# Editing a helical minibinder for an Erf-like ssDNA annealing protein

The starting design is a 64-residue minibinder that lays two helices and their connecting loop against an Erf-like ssDNA annealing protein. All structures and binding changes here come from a computational model, and none is measured.

Target sequence: MDKFRLLEASDIEVKVKQVKQNGAVLLLYKTARTDMDILDETVGSENWTNDYREIKGNLYCGIAIREGDAWTWKWDCGIESREDGEGNEKKGEASDAFKRAGFRWGIGRELYTAPFIWVPSEKMNILESNGKFRTFDTFSVEKIAYGDNRRISGLSILNNRTGKRAFVWAMS

Starting binder: SDEEELRRLKRAYARFYRNAAPFMERYHKKGFKGSPADEAEFDELANEMGKFAQRFAEIYRRMQ

Backbone model:
């Protein structure tokens, strides 16, 4: 079985984790389709499958890949997320379980090597209300580069509202 | 001088990144949803990063 390819910018979703008066912290996630696309192109759509099981109230997803004449299963448990909003907790949990099963197979593990991502307030719009800070700005990965051992060696992120770079980093 | 201060700040920034990396990797593996202690540690890292950003901006303004 060939190695799974490294994530490209289009495979990565950027989310705002925390907003402060002087800036915000961003986090990198796989997109909803990333694992399916990479599985399809690496092993073929007929050579992988997934399943869900509930064990003691926790939702698990397994991904199986056909290797020779045998199927190998790798399982992981989803984490329920309140960020998905009311009524979407179960959908978010299932999606998270699938992505985590994909990480078990090695898809997208390079994201664990991402730098701490800070965007200063000069490069984004921060609103204050009742002592809380927030932004309506969204961000996307412009370029991502890799070095030895599939580690992220360079990263640039655009502020989608301004079209300008909000973060640039390279491993030193 | 401003150049010396900038060099010291860059070294401190590199140390911060190295020291934070093990926590950030564990935190990412938890889907960025940690215990109260994890969330407090993450907040401290964000505060420190904000301070680095401010110090860099101050130095660069003086060098103009």
């Amino acid at each position: 079985m060939d190695k799974f390819r490294l994530l490209e910018a289009s495979d990565i979703e950027v989310k705002v984790k925390q907003v402060k008066q002087n800036g915000a912290v961003l986090l990198l996630y796989k997109t909803a389709r990333t694992d399916m696309d990479i599985l399809d192109e690496t092993v073929g759509s007929e050579n992988w499958t997934n399943d869900y099981r509930e064990i003691k109230g926790n939702l698990y997803c397994g991904i199986a890949i056909r290797e020779g004449d045998a199927w190998t299963w790798k399982w992981d448990c989803g984490i329920e997320s309140r960020e998905d909003g009311e009524g979407n907790e179960k959908k978010g949990e299932a999606s998270d379980a699938f992505k985590r099963a994909g990480f078990r197979w090695g898809i997208g593990r390079e994201l664990y090597t991402a730098p701490f991502i800070w965007v200063p307030s000069e490069k984004m719009n921060i609103l204050e209300s009742n002592g809380k800070f927030r932004t309506f700005d969204t961000f996307s990965v412009e370029k991502i580069a890799y070095g030895d051992n599939r580690r992220i060696s360079g990263l640039s992120i655009l502020n989608n509202r301004t079209g300008k770079r909000a973060f640039v980093w390279a491993m030193s | 001088s401003d150049e010396e201060e900038l060099r010291r700040l860059k070294r401190a920034y590199a140390r911060f990144y190295r020291n934070a990396a093990p926590f950030m990797e564990r935190y990412h593996k938890k889907g960025f949803k940690g215990s109260p202690a994890d969330e407090a540690e993450f907040d401290e890292l964000a505060n420190e990063m904000g301070k680095f950003a401010q110090r860099f901006a101050e130095i660069y303004r003086r060098m103009q």

The binder's Met24, Phe42, Leu45 and Met49 gather around target Phe116. Helix 1 also lies against target Tyr112, while helix 2 pairs the acidic Glu39 and Asp43 with target Lys17 and Lys20. Each step edits the template, meaning the best design so far, and is compared with it.

## Step 1: p.Lys29Arg

Binder Lys29, in helix 1, rests on target Tyr112 and hydrogen-bonds through its backbone to target Arg100. With arginine here, predicted affinity falls sharply. The variant cannot be placed reliably on the target, so contacts cannot explain why such a mild swap costs so much.

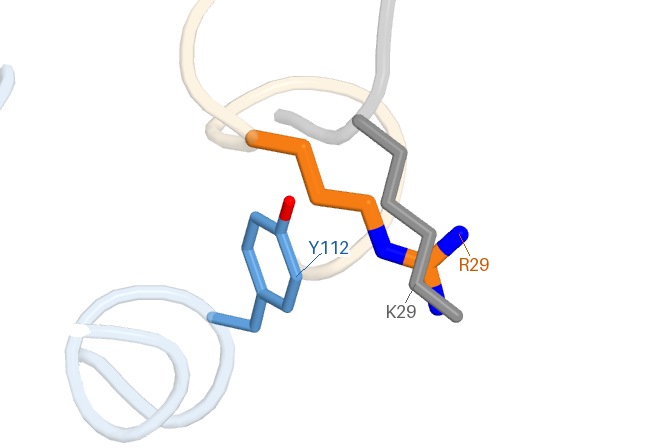
Close-up of p.Lys29Arg laid onto the earlier design's pose, with the old side chain gray, the new one orange and target Tyr112 blue. Throughout, dashed lines are the polar contacts of just the one model drawn; the text follows the consensus of the predictions, so the two can differ.

## Step 2: p.Phe42His

In helix 2, binder Phe42 sits against target Lys17, Gln18, Val25 and Phe116. Histidine is predicted to destabilize the complex greatly, and the starting design remains the template. Again no trustworthy pose emerges, but a polar ring may be a poor match for this largely greasy patch.

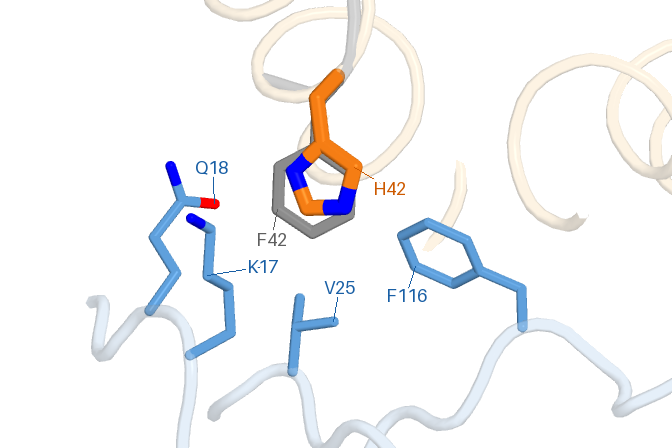
The p.Phe42His variant laid onto the earlier pose, beside target Lys17, Gln18, Val25 and Phe116.

## Step 3: p.Tyr17Gln, p.Lys29Arg and p.Phe32Leu

Binder Tyr17, in helix 1, touches target Pro115 and Trp169, and Lys29 meets target Arg100 and Tyr112. The binder's loop residue Phe32 covers target Leu27 and Tyr29, its backbone bonding to target Lys17. Predicted affinity rises sharply, and all three edits enter the template.

Gln17 lies against target Pro115 and Phe116 and hydrogen-bonds to the latter's backbone. Arg29 keeps lysine's contacts, while Leu32 retains only target Leu27. Satisfying a backbone polar group with glutamine's amide is a plausible benefit, though no edit is isolated. Notably, the arginine that was costly alone is tolerated in this company.

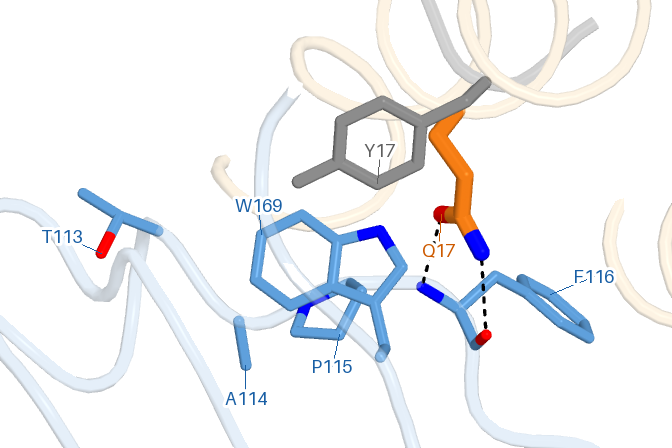
The p.Tyr17Gln edit near target Pro115, Phe116 and Trp169.

## Step 4: p.Gln17Ala and p.Met49Ala

Binder Gln17 holds the backbone of target Phe116, and Met49, in helix 2, spans target Phe116 and Trp118. Trimming both to alanine is predicted to destabilize the complex severely. Ala17 makes no lasting contact, whereas Ala49 still reaches target Phe116. Losing glutamine's hydrogen bond is a likely cause, although the pairing leaves that uncertain.

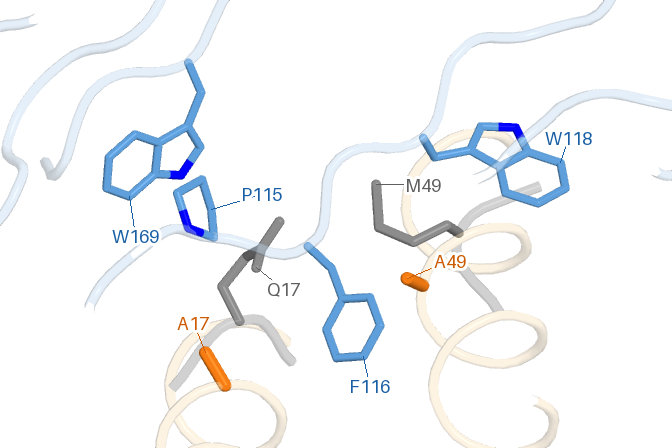
The p.Gln17Ala and p.Met49Ala edits with target Pro115, Phe116, Trp118 and Trp169.

## Step 5: p.Lys30Trp and p.Ala53Val

Both binder positions are peripheral: Lys30 in helix 1 grazes target Ile79 and Arg100, and Ala53 in helix 2 grazes target Trp118 and Pro120. Predicted affinity falls.

Trp30 gains no firmer hold. Val53 meets target Pro120, but binder Ala46 leaves target Phe116 and binder Asn47 loses its hydrogen bond to target Lys20. The extra bulk may shift how helix 2 sits.

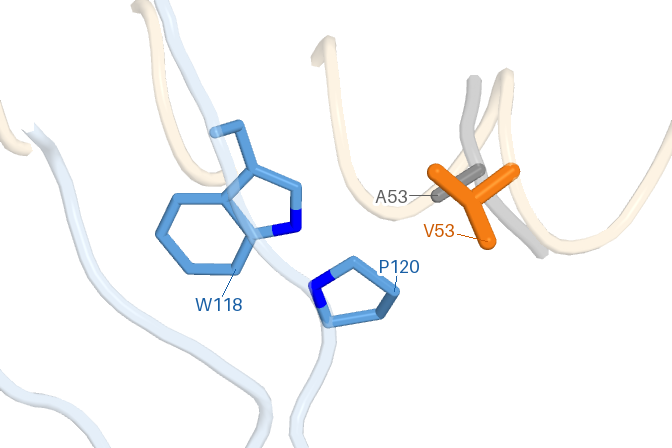
The p.Ala53Val edit beside target Trp118 and Pro120.

## Step 6: p.Tyr13Leu, p.Arg29Leu and p.Met49Glu

Binder Tyr13, in helix 1, leans on target Trp169. Arg29 engages target Arg100 and Tyr112, and Met49 touches target Phe116 and Trp118. Together the edits bring a steep fall in predicted affinity.

Leu13 loses its hold on the target, and Leu29 keeps target Tyr112 but lacks the backbone bond. Glu49 stays against the aromatic rings, where shielding a charge from water is probably costly. Any of these could contribute.

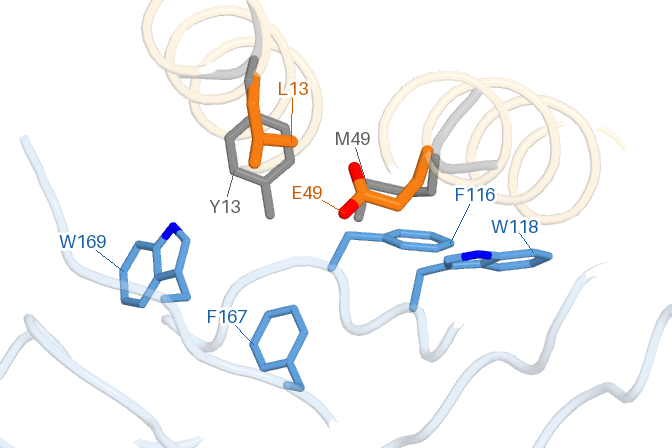
The p.Met49Glu and p.Tyr13Leu edits among target Phe116, Trp118, Phe167 and Trp169.

## Step 7: p.Phe42Leu

In the current template, binder Phe42 contacts target Lys17, Val25, Leu27 and Phe116. Leucine is predicted to stabilize the complex, and it is carried forward.

Leu42 keeps only target Lys17 and Phe116, and the hydrogen bonds from binder Asp43 and Asn47 disappear, so the contacts alone do not explain the gain. Set beside histidine, the result suggests that this site favors a nonpolar side chain, with leucine perhaps fitting more easily than a ring.

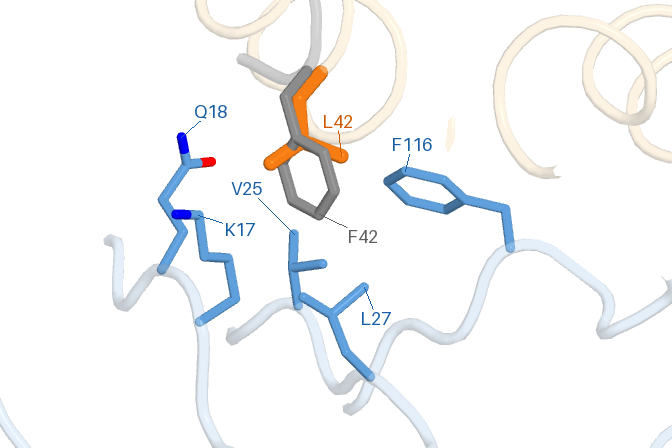
The p.Phe42Leu edit with target Lys17, Gln18, Val25, Leu27 and Phe116.

## Step 8: p.Arg29Leu and p.Met49Tyr

Binder Arg29 sits at target Arg100 and Tyr112, and Met49 at target Phe116 and Trp118. With leucine and tyrosine in their places, predicted affinity falls a long way.

Both new residues keep those partners. Elsewhere, however, binder Tyr13 parts from target Trp169, and Gln17 loses target Pro115 and its bond to target Phe116. A rigid ring at position 49 may push helix 1 out of place, though Leu29 could share the blame.

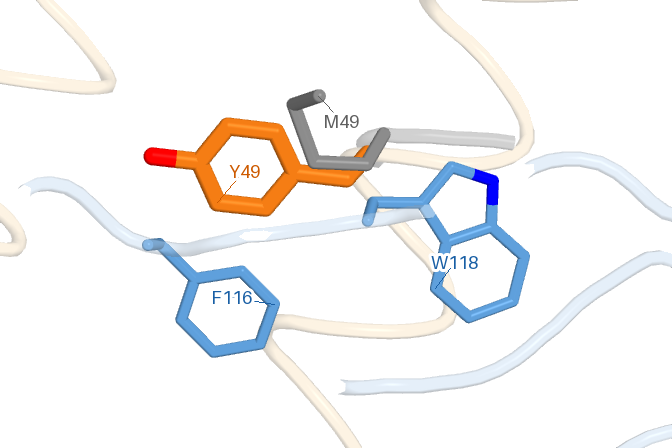
The p.Met49Tyr edit against target Phe116 and Trp118.

## Step 9: p.Leu32Ile

Leu32, in the binder's loop, rests on target Leu27. Its isomer isoleucine is predicted to destabilize the complex strongly.

Ile32 touches target Ile79 and Ser81 instead, and binder His28 loses both its packing and its hydrogen bond with target Leu111. Isoleucine branches closer to the backbone, which may redirect the loop and disturb the adjoining helix.

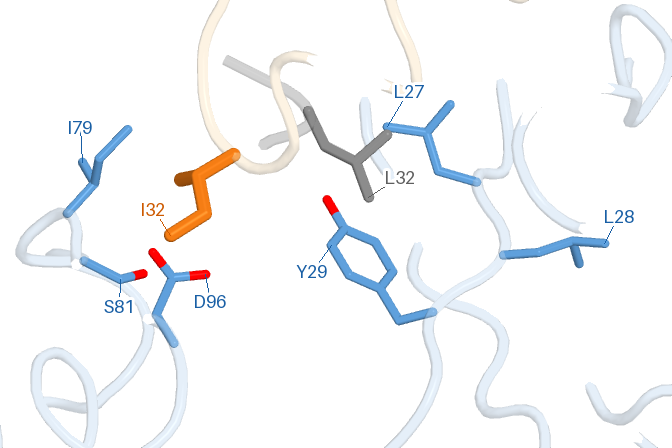
The p.Leu32Ile edit near target Leu27, Tyr29, Ile79 and Ser81.

## Step 10: p.Glu25Lys and p.Asp43Thr

Binder Glu25, in helix 1, only brushes target Tyr112, while Asp43 forms a salt bridge with target Lys20. Predicted affinity hardly moves, so the template stays.

Lys25 remains marginal. Thr43 hydrogen-bonds to target Gln18, and binder Asn47 regains target Lys20, which may make up for the missing salt bridge.

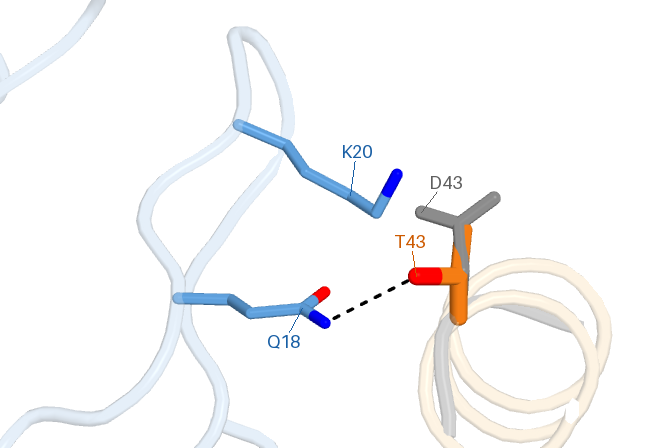
The p.Asp43Thr edit beside target Gln18 and Lys20.

## Step 11: p.Glu25Arg, p.Lys33Leu and p.Glu39Asn

Binder Glu25 and the loop's Lys33 skim target Tyr112 and Glu80, respectively, and Glu39 forms a salt bridge with target Lys17. The combination is predicted to destabilize the complex heavily.

Arg25 settles on target Tyr112 and Leu33 on target Ile79, but the shorter, neutral Asn39 finds no stable partner. The lost charge pair plausibly outweighs the new packing, though it is not tested alone.

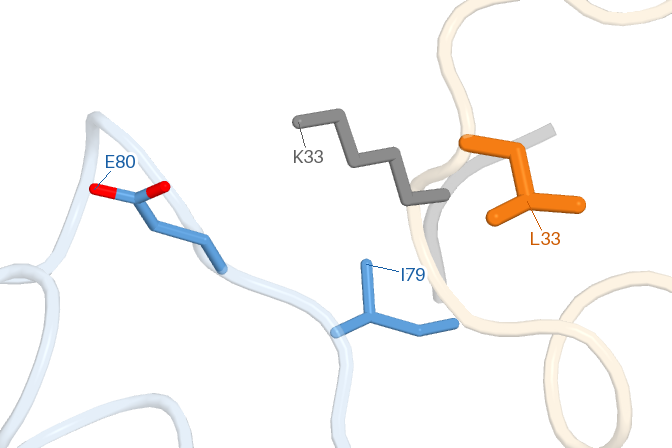
The p.Lys33Leu edit next to target Ile79 and Glu80.

## Step 12: p.Arg29Lys and p.Gln54Arg

Binder Arg29 contacts target Arg100 and Tyr112, whereas Gln54, in helix 2, has no consistent target partner. Predicted affinity is essentially unchanged, and neither edit is kept.

Lys29 lies on target Tyr112 without the backbone bond, and Arg54 stays unengaged. Either long, basic side chain seems to serve at position 29 here, hinting that step 3 owed more to its other edits.

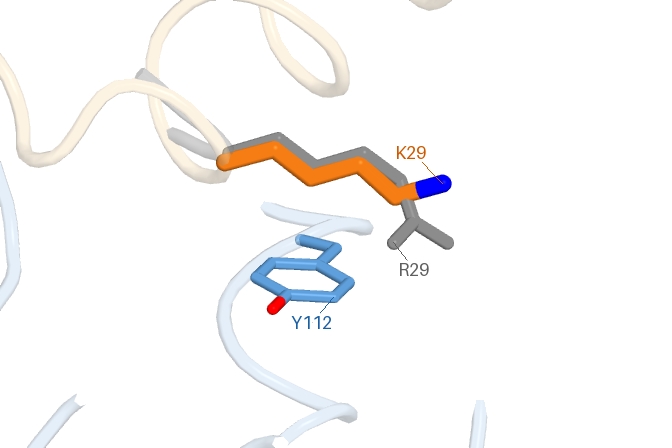
The p.Arg29Lys edit at target Tyr112.

## Step 13: p.Ala14Asp and p.Met49Ala

Binder Ala14, in helix 1, scarcely reaches target Ser172, and Met49 lies across target Phe116 and Trp118. Predicted affinity rises, making this variant the template.

Asp14 hydrogen-bonds to target Ser172, and Ala49 still touches both rings. Binder Phe16, Glu25 and Asn47 pick up target Phe116, Tyr112 and Lys20, respectively. A smaller residue at 49 may let the helices settle closer, though the edits share the credit. Ala49 also appeared in step 4, so that loss now points more toward the removal of Gln17.

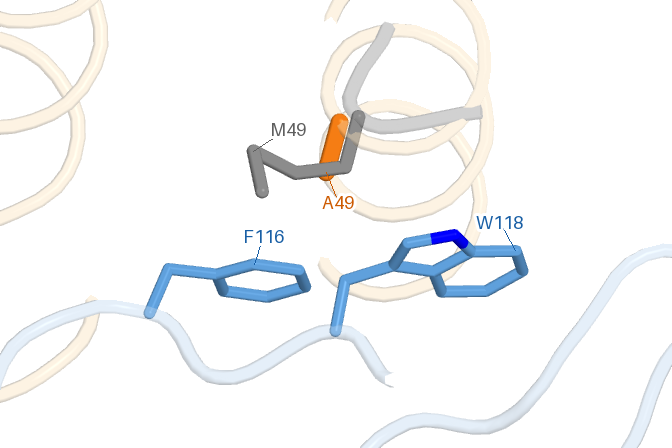
The p.Met49Ala edit facing target Phe116 and Trp118.

## Step 14: p.Gln17Phe and p.Asp43Gln

Binder Gln17 touches target Pro115 and bonds to the backbone of target Phe116, while Asp43 pairs with target Lys20. These edits are predicted to destabilize the complex.

Phe17 moves to target Phe167 and Trp169, Gln43 makes only glancing contact, and binder His28 loses its bond to target Leu111. Aromatic packing apparently fails to repay the lost polar interactions.

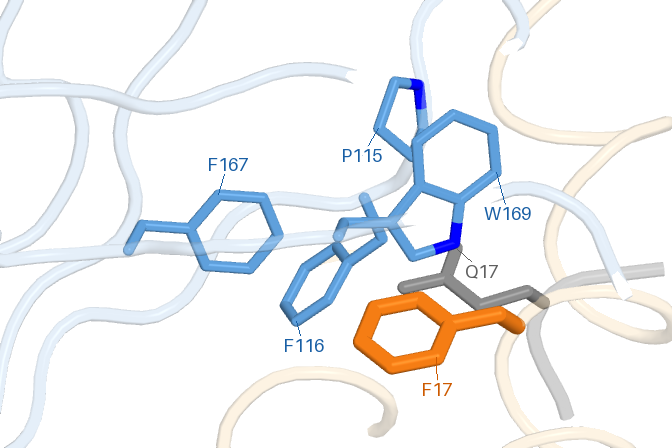
The p.Gln17Phe edit among target Pro115, Phe116, Phe167 and Trp169.

## Step 15: p.Phe16Tyr

Binder Phe16, in helix 1, sits against target Phe116. Tyrosine leaves predicted affinity about level and is not adopted. Its ring keeps the same contact, and the added hydroxyl seems to matter little.

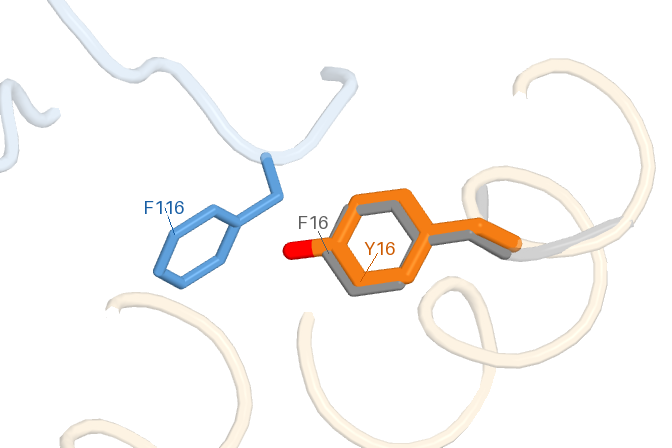
The p.Phe16Tyr edit beside target Phe116.

## Step 16: p.Asp14Ala, p.Glu25Asp and p.Ala40Arg

Binder Asp14 bonds to target Ser172, Glu25 rests on target Tyr112, and Ala40 in helix 2 has no regular contact. The edits are predicted neither to stabilize nor to destabilize the complex appreciably, so the template stands.

Ala14 and Asp25 only graze those partners, and Arg40 finds none. The bond to target Ser172 looks dispensable, which would favor Ala49 as the source of step 13's gain. However, new packing by binder Gln17, Lys33 and Ala53 could be masking a loss.

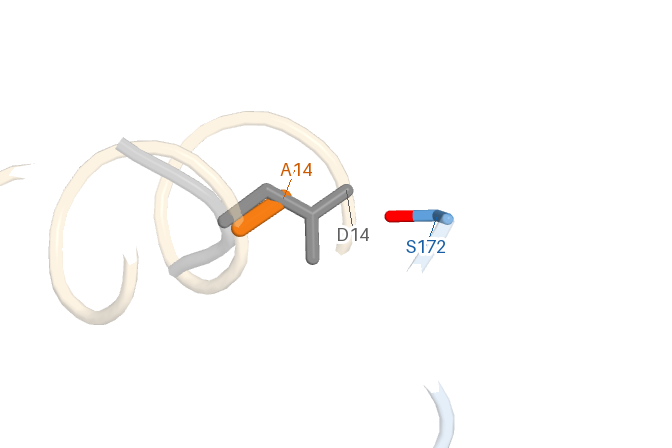
The p.Asp14Ala edit near target Ser172.

## What this target wants from a binder

The best design overall comes from step 13, with predicted affinity far above that of the start. It carries p.Ala14Asp, p.Tyr17Gln, p.Lys29Arg, p.Phe32Leu, p.Phe42Leu and p.Met49Ala, and its interface is modelled with confidence.

Final binder: SDEEELRRLKRAYDRFQRNAAPFMERYHRKGLKGSPADEAELDELANEAGKFAQRFAEIYRRMQ

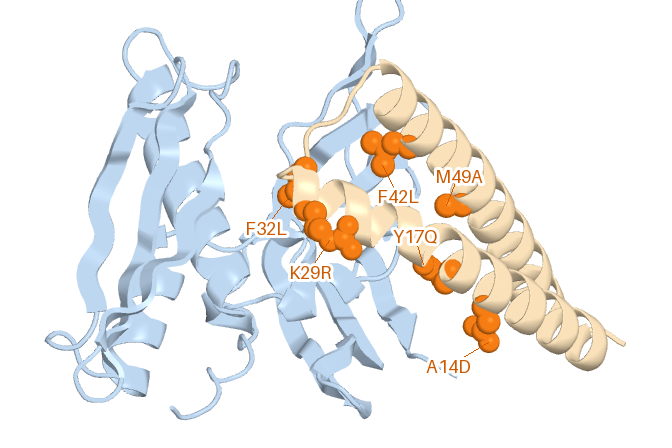
The whole final complex, with the target pale blue, the binder pale orange and side chains that differ from the start as orange spheres.

The predictions favor a snug nonpolar surface around target Phe116, built from binder Phe16, Met24, Leu42, Leu45, Ala46 and Ala49. Leucine is preferred at 42, and a small residue suits 49. In the loop, Leu32 supplies the shape that fits against target Leu27.

Around that surface, the favored design places polar anchors: binder Gln17 and His28 bond to the target's backbone, and Glu39 pairs with target Lys17. A long, basic residue at binder position 29 covers target Tyr112. Binder positions 14, 25, 40, 43 and 54 appear more forgiving.

The predictions argue against histidine at 42 and isoleucine at 32. With less certainty, because the edits came in groups, they also disfavor replacing Gln17, neutralizing Glu39, putting leucine at 29, adding bulk at 30 and 53, or placing an acid or a large ring at 49.